Scientist: The target is the small heat shock protein domain of yeast Hsp42, at a site formed by strands and loops.

Target sequence: RMDLPFSPEVNVYDTEDTYVVVLALPGANSRAFHIDYHPSSHEMLIKGKIEDRVGIDEKFLKITELKYGAFERTVKFPVLPRIKDEEIKATYNNGLLQIKVPKIVNDTEKPKPKKRIAIE

Starting antibody Fv: VH: QVQLVQSGAEVKKPGASVKVSCKGSGYTFTDYQVHWVRQAPGQRLEWIGEIFPEWGSTYYNQKFKGRVTLTVDISASTAYMELSSLRSEDTAVYYCARLAGDEDEGIALDVWGQGTLVTVSS VL: DVVMTQSPLSLPVTPGEPASISCRSSQSLLDSDGNNFLNWYLQKPGQSPQLLIYGASNRASGVPDRFSGSGSGTDFTLKISRVEAEDVGVYYCMQVGRHPLTFGQGTKVEIK

Modelled complex:
């Protein structure tokens, strides 16, 4: 019987020019993260492993709420706006994996609006 | 079959608001953006905005920003467009449409609602 | 905004003859992978728009093979090899490459 990967919790932020995906992955080895974007399905697949490094014999374990082992998470993105998939960046600090996904925003620079000041 | 069914025609006075519904069926509603497009009499099609039902994320044509609100009710598989501070120029047929496809094959509004006539007159 | 310009705006046709509609965008609709974000629609009298062509050249499901799309970047063409009476209506090009999404003015095709 195979151990199934767990699905970590995620926050997704939709800003003006960037999507930001944040996962809490305490104790993970950041060199073992696999982050793949699939343009055909508009999905990001995030994989890795959290090893149990506490080292206390399981016979003493009474409450088991922490998740260890392989993890997988899929995040589906809107089709539009399109993203700059070659510019996706990830950082891992303080147990938080942060993935920044730049949008292809409106490339037409907005004309500086002329604010007609009412003479009053 | 994939369908988008819109609410019926509306007659409004200037300054009022209108809320048009768009019910999707035959597909997984949360997987596809809903876009709104209008057509004033004798005019070209004009894009209003889009909503991604799973996140509630919206993008509006700047022309309508501040007057239009797009929402969804996921449990009813229904998108809504509300347009406020109506003017006679807002008299048009309003369409919802589903965005489908991918970047490699092509992205398009592949299924359209039947349209909702909104008439703004005093 | 990306401006979409169609030519001609009115196209009277004789049934059985070919027709051609041009669409030009003010900015390139071609991405680095060679995909064009240009679609064609037909709006028959009294109906909603219907998708004919996506990705500049791909026919949508159920669209007869007399319709074909071509072009890349800023210049696109829709061709009807032999116009039929059911083809009357207004044809629109639409770009989906950049926000806001924009349509051409439309080309009214009618039987003369």
């Amino acid at each position: 019987r195979m151990d199934l990967p767990f699905s970590p919790e995620v926050n997704v932020y939709d800003t003006e020019d960037t999507y930001v995906v944040v996962l809490a992955l305490p104790g993970a080895n950041s060199r073992a993260f696999h982050i793949d974007y699939h343009p055909s399905s508009h999905e990001m697949l995030i994989k890795g492993k959290i090893e149990d490094r506490v080292g206390i014999d399981e016979k003493f374990l009474k409450i088991t709420e922490l998740k260890y082992g392989a993890f997988e998470r899929t995040v589906k993105f809107p089709v539009l706006p399109r993203i700059k998939d070659e510019e996706i960046k990830a950082t891992y600090n303080n147990g938080l994996l942060q993935i920044k996904v730049p949008k292809i925003v409106n490339d037409t620079e907005k004309p500086k609006p002329k604010k007609r000041i009412a003479i009053e | 079959q994939v369908q988008l069914v819109q609410s019926g025609a509306e007659v409004k006075k200037p300054g009022a608001s209108v809320k048009v519904s768009c019910k999707g069926s035959g597909y997984t509603f949360t997987d596809y953006q809903v876009h709104w497009v209008r057509q004033a009499p004798g005019q070209r099609l004009e894009w209003i905005g889009e909503i991604f039902p799973e996140w509630g994320s919206t993008y509006y044509n700047q022309k309508f920003k501040g007057r239009v609100t797009l929402t969804v009710d996921i449990s009813a598989s229904t998108a809504y467009m509300e347009l406020s501070s109506l003017r006679s120029e807002d008299t048009a047929v309003y369409y919802c449409a589903r965005l489908a496809g991918d970047e490699d094959e092509g992205i398009a509004l592949d299924v359209w609602g039947q349209g909702t006539l909104v008439t703004v007159s005093s | 905004d990306v401006v979409m310009t169609q030519s001609p705006l009115s196209l009277p046709v004789t049934p059985g003859e070919p027709a051609s509609i041009s669409c030009r965008s003010s900015q390139s609709l071609l991405d680095s992978d060679g995909n064009n974000f240009l679609n064609w629609y037909l709006q028959k009298p009294g109906q909603s728009p219907q998708l004919l062509i996506y990705g500049a050249s791909n026919r949508a499901s159920g669209v007869p093979d007399r319709f074909s799309g071509s072009g890349s970047g800023t210049d696109f063409t829709l061709k009807i090899s032999r116009v039929e009476a059911e083809d009357v209506g207004v044809y629109y090009c639409m770009q989906v490459g950049r926000h806001p999404l924009t349509f051409g003015q439309g080309t009214k095709v009618e039987i003369k």

Colleague: Every structure and binding outcome here is computed, not measured. H: and L: mark the antibody's heavy and light chains, each numbered sequentially; unprefixed residues are the target's. The antibody starts over a hydrophobic stretch, Phe77 to Pro81, flanked by Lys76 and Arg82.

Scientist: How would tyrosine in place of H:Trp55 change the interaction?

Colleague: It would strengthen it slightly, by prediction, so this mutant becomes the parent, the design we build on. The smaller ring still rests against Val12, Asp14, Tyr19 and Pro78, trading Phe77 contact for a hydrogen bond to the Lys76 backbone. Tyrosine may suit this partly polar surface.

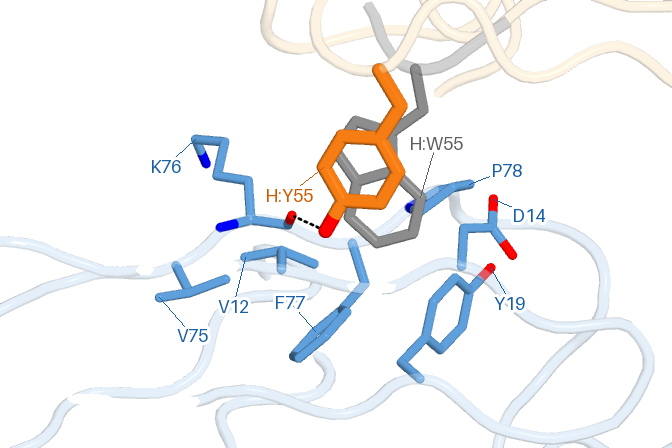
Tyrosine (orange) in place of H:Trp55 (gray), with target residues including Tyr19 and Lys76 (blue). Only one of the repeated predictions is pictured each time, with dashes for its possible hydrogen bonds; the text goes by what most predictions agree on, which may be fewer bonds.

Scientist: What is the impact of serine in place of H:Gln33 with phenylalanine in place of H:Tyr55?

Colleague: Negative, the predictions say. Serine hardly reaches Pro78 and loses glutamine's hydrogen bond to the Leu80 backbone, while phenylalanine, lacking a hydroxyl, loses the Lys76 bond. Either loss could be responsible.

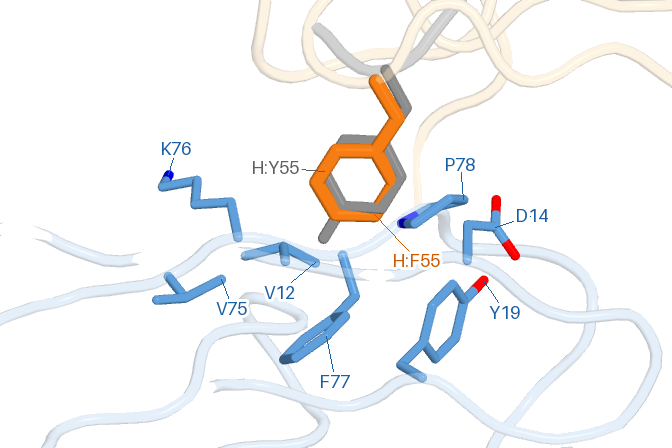
Phenylalanine in place of H:Tyr55, with Tyr19, Lys76 and Phe77.

Scientist: Which binds more tightly, the parent or a mutant with tyrosine in place of H:Gln33 and glutamate in place of H:Tyr55?

Colleague: The parent, by a wide predicted margin. The mutant has no reliable modelled position, so contacts can't explain it. Glutamate might be repelled by Asp14, or tyrosine might crowd Pro78.

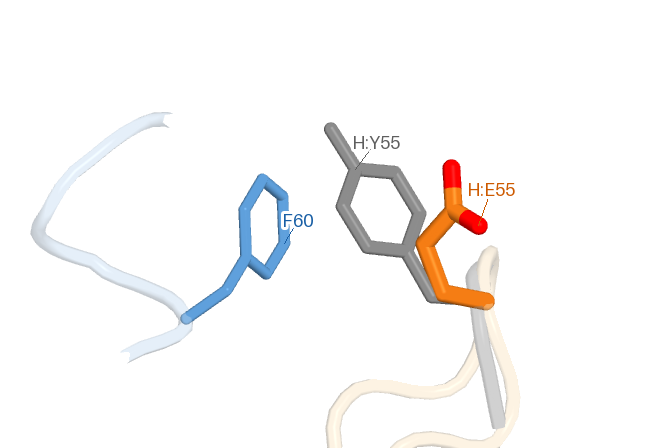
Glutamate in place of H:Tyr55, with Phe60, the parent overlaid on the new pose.

Scientist: What's glutamine in place of L:Arg98 likely to do to binding?

Colleague: Nothing much is expected, so the parent stays. Arginine only grazes Asp107. Glutamine hydrogen-bonds to Asn106, but H:Glu103 loses bonds to Tyr37 and His42, so gains and losses may cancel.

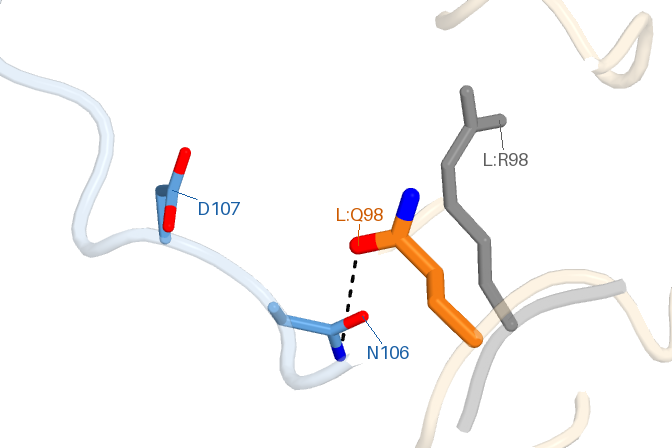
Glutamine in place of L:Arg98, with Asn106 and Asp107.

Scientist: Is binding diminished with leucine in place of H:Glu54 and tyrosine in place of L:His99?

Colleague: No, predicted binding is enhanced, and both edits carry forward. Leucine, like glutamate, only brushes Lys76. In CDR-L3, tyrosine lies against Pro81, whereas histidine meets Leu80. Aromatic rings often pair well with proline, which may help, but neither edit is tested alone.

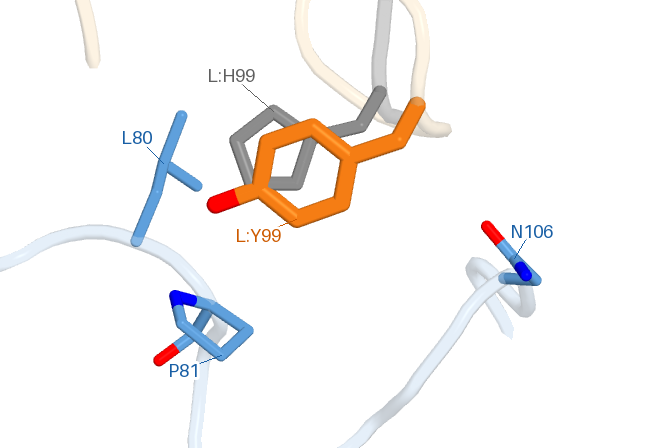
Tyrosine in place of L:His99, with Leu80 and Pro81.

Scientist: How would asparagine in place of L:Gly97 change the interaction?

Colleague: It is predicted to make no real difference, and isn't kept. Glycine has no lasting contact; asparagine hydrogen-bonds to Arg82. However, L:Tyr99 leaves Pro81, perhaps offsetting that.

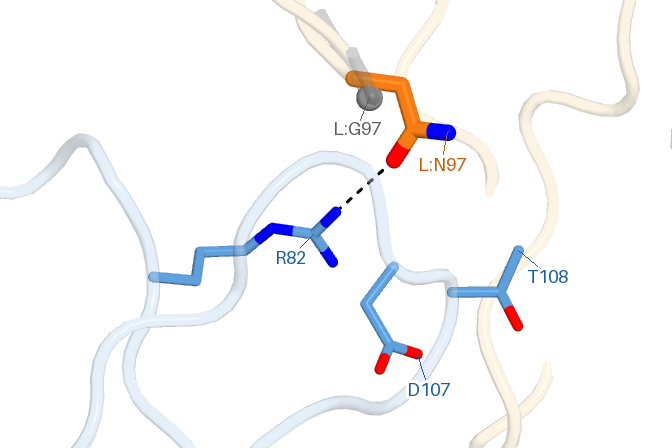
Asparagine in place of L:Gly97, with Arg82 and Asp107.

Scientist: What is the combined impact of glutamate in place of H:Gln33, tryptophan in place of H:Tyr55, asparagine in place of H:Asp104 and histidine in place of L:Tyr99?

Colleague: Strongly negative, as computed, and the contacts don't explain the size. Glutamate keeps the Leu80 backbone bond, tryptophan keeps the Lys76 bond, asparagine still skims Pro39, and histidine covers Leu80 as well as Pro81. H:Ser57 does lose its bond to Asp14, and burying glutamate's charge among hydrophobic residues may be costly.

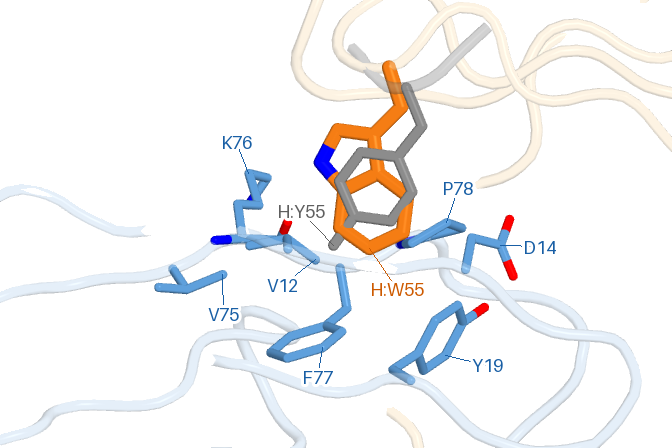
Tryptophan in place of H:Tyr55, with Asp14, Tyr19 and Lys76.

Scientist: Compare the current parent with its mutant carrying glutamine in place of L:Arg98. Which binds more tightly?

Colleague: Neither; they look equivalent in the predictions, so the parent stays. Glutamine settles against Asn106, replacing arginine's glancing contacts from Asn106 to Thr108. The positive charge seems dispensable.

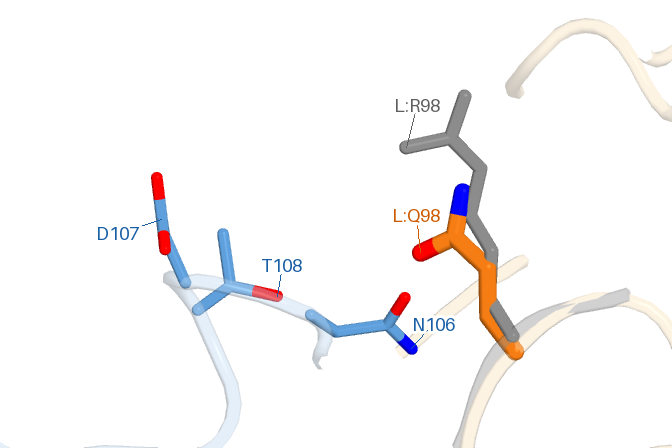
Glutamine in place of L:Arg98, with Asn106, Asp107 and Thr108.

Scientist: What are glutamate in place of H:Asp31 and glutamine in place of L:Tyr99 likely to do?

Colleague: They are expected to diminish binding. Glutamate adds a salt bridge to the existing Lys76 contact, but glutamine scarcely reaches Leu80 and Pro81. Losing the ring against Pro81 may outweigh an exposed charge pair.

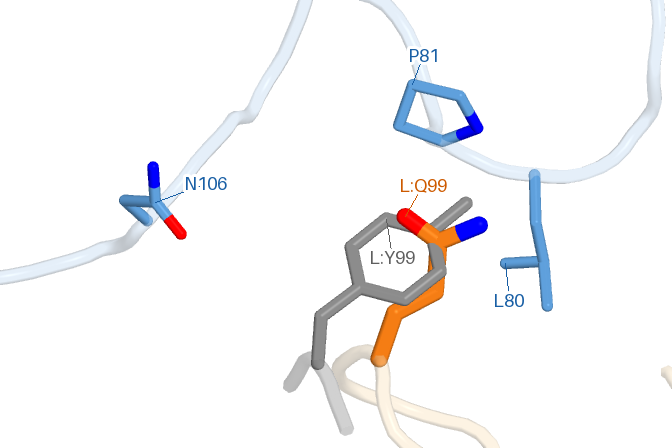
Glutamine in place of L:Tyr99, with Leu80 and Pro81.

Scientist: Is binding diminished with leucine in place of L:Asp31?

Colleague: No, modelled binding is about the same, and the parent stays. Aspartate's salt bridge to Arg82 gives way to leucine packing. Nearby L:Asp33 takes over the bridge, which may compensate.

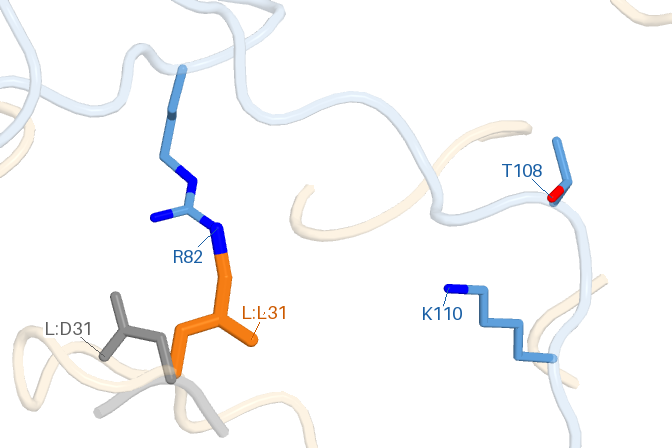
Leucine in place of L:Asp31, with Arg82 and Lys110.

Scientist: How would valine in place of H:Ala100 change the interaction?

Colleague: It likely wouldn't, by prediction, so alanine stays. This CDR-H3 alanine makes no consistent contact, and valine only grazes Val79, probably burying little extra surface.

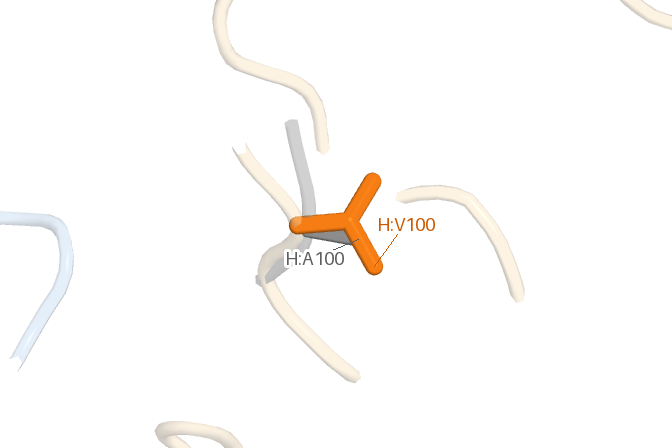
Valine in place of H:Ala100, with no target residue close enough to draw.

Scientist: How would you describe the impact of serine in place of H:Asp104 with glutamine in place of L:Tyr99?

Colleague: Negative, according to the predictions. Serine gives up only a faint Pro39 contact, while glutamine again loses close packing on Pro81. That repetition points toward the tyrosine mattering, without isolating it.

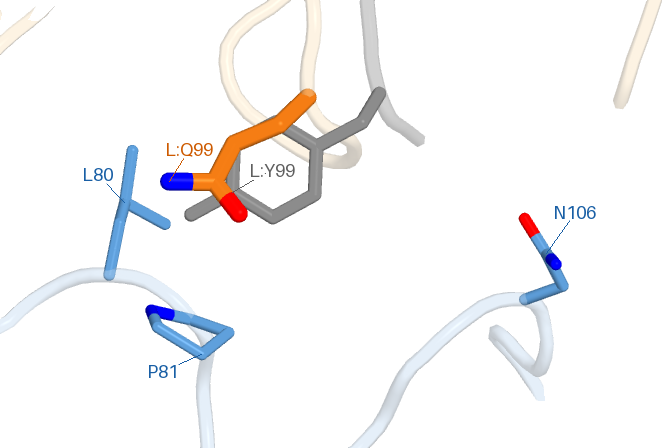
Glutamine in place of L:Tyr99, with Leu80, Pro81 and Asn106.

Scientist: Take valine in place of L:Leu30, asparagine in place of L:Gly97, glutamine in place of L:Arg98 and isoleucine in place of L:Leu101. Which binds more tightly, mutant or parent?

Colleague: The mutant, by a slight predicted margin, so all four edits carry forward. Unlike the parent's glycine, asparagine hydrogen-bonds to Arg82 through both backbone and side chain. Position L:30 stays off the target, L:98 remains marginal near Asp107, and isoleucine loosens the Leu80 contact. The Arg82 bonds may help, but the asparagine and glutamine edits are each neutral alone, so no single edit earns the credit.

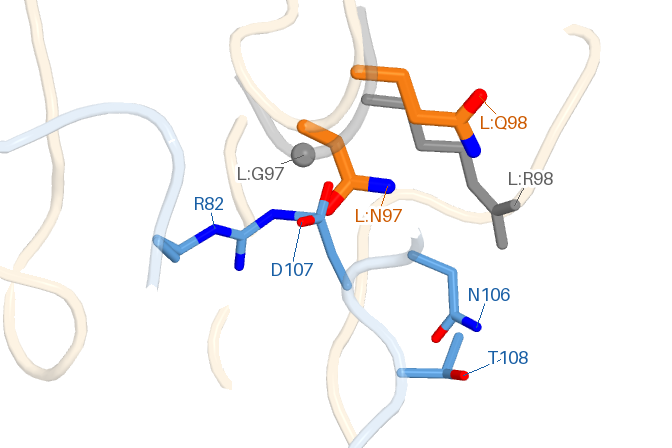
Glutamine in place of L:Arg98 and asparagine in place of L:Gly97, with Arg82 and Asp107.

Scientist: What are tryptophan in place of H:Leu54 and tyrosine in place of L:Asn97 likely to do?

Colleague: They are predicted to diminish binding. Leucine rests against Lys76 in this parent, and tryptophan loses that contact. Tyrosine lies against Arg82 and Asp107, keeping the backbone bond to Arg82 but losing the side-chain bond. Either ring may be too bulky.

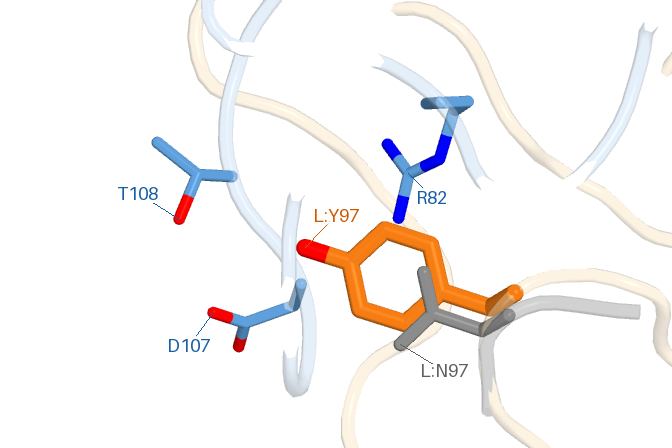
Tyrosine in place of L:Asn97, with Arg82 and Asp107.

Scientist: Which design is best overall?

Colleague: The one carrying H:Leu54, H:Tyr55, L:Val30, L:Asn97, L:Gln98, L:Tyr99 and L:Ile101. It is predicted to bind far better than the start, with a confidently modelled interface.

Its sequence: VH: QVQLVQSGAEVKKPGASVKVSCKGSGYTFTDYQVHWVRQAPGQRLEWIGEIFPLYGSTYYNQKFKGRVTLTVDISASTAYMELSSLRSEDTAVYYCARLAGDEDEGIALDVWGQGTLVTVSS VL: DVVMTQSPLSLPVTPGEPASISCRSSQSLVDSDGNNFLNWYLQKPGQSPQLLIYGASNRASGVPDRFSGSGSGTDFTLKISRVEAEDVGVYYCMQVNQYPITFGQGTKVEIK

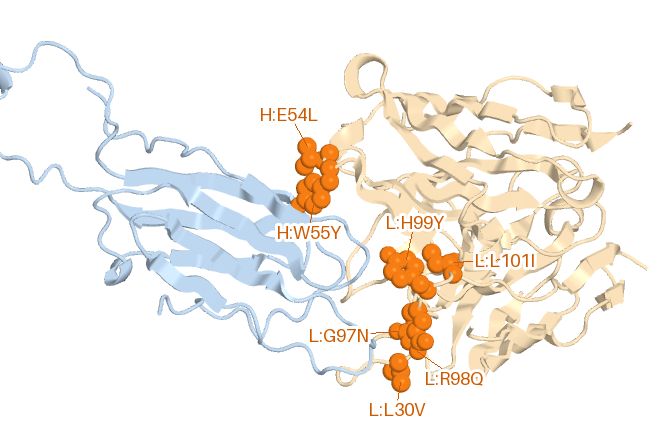
The final complex, target pale blue and binder pale orange, with changed side chains as orange spheres.

Scientist: So what does this target want from a binder?

Colleague: The predictions favor hydrophobic cover over Phe77 to Pro81, supplied partly by the unedited H:Phe52, H:Leu99 and H:Ile107, together with well-placed hydrogen bonds. They favor glutamine at H:33 for the Leu80 backbone, tyrosine at H:55 for Tyr19 and the Lys76 backbone, and tyrosine at L:99 against Pro81. More tentatively, they favor leucine at H:54 beside Lys76 and asparagine at L:97 for Arg82.

Though the evidence comes from combined edits, they discourage glutamate at H:33 or H:55, giving up those positions' backbone bonds, losing the ring at L:99, and bulky aromatics at H:54 and L:97.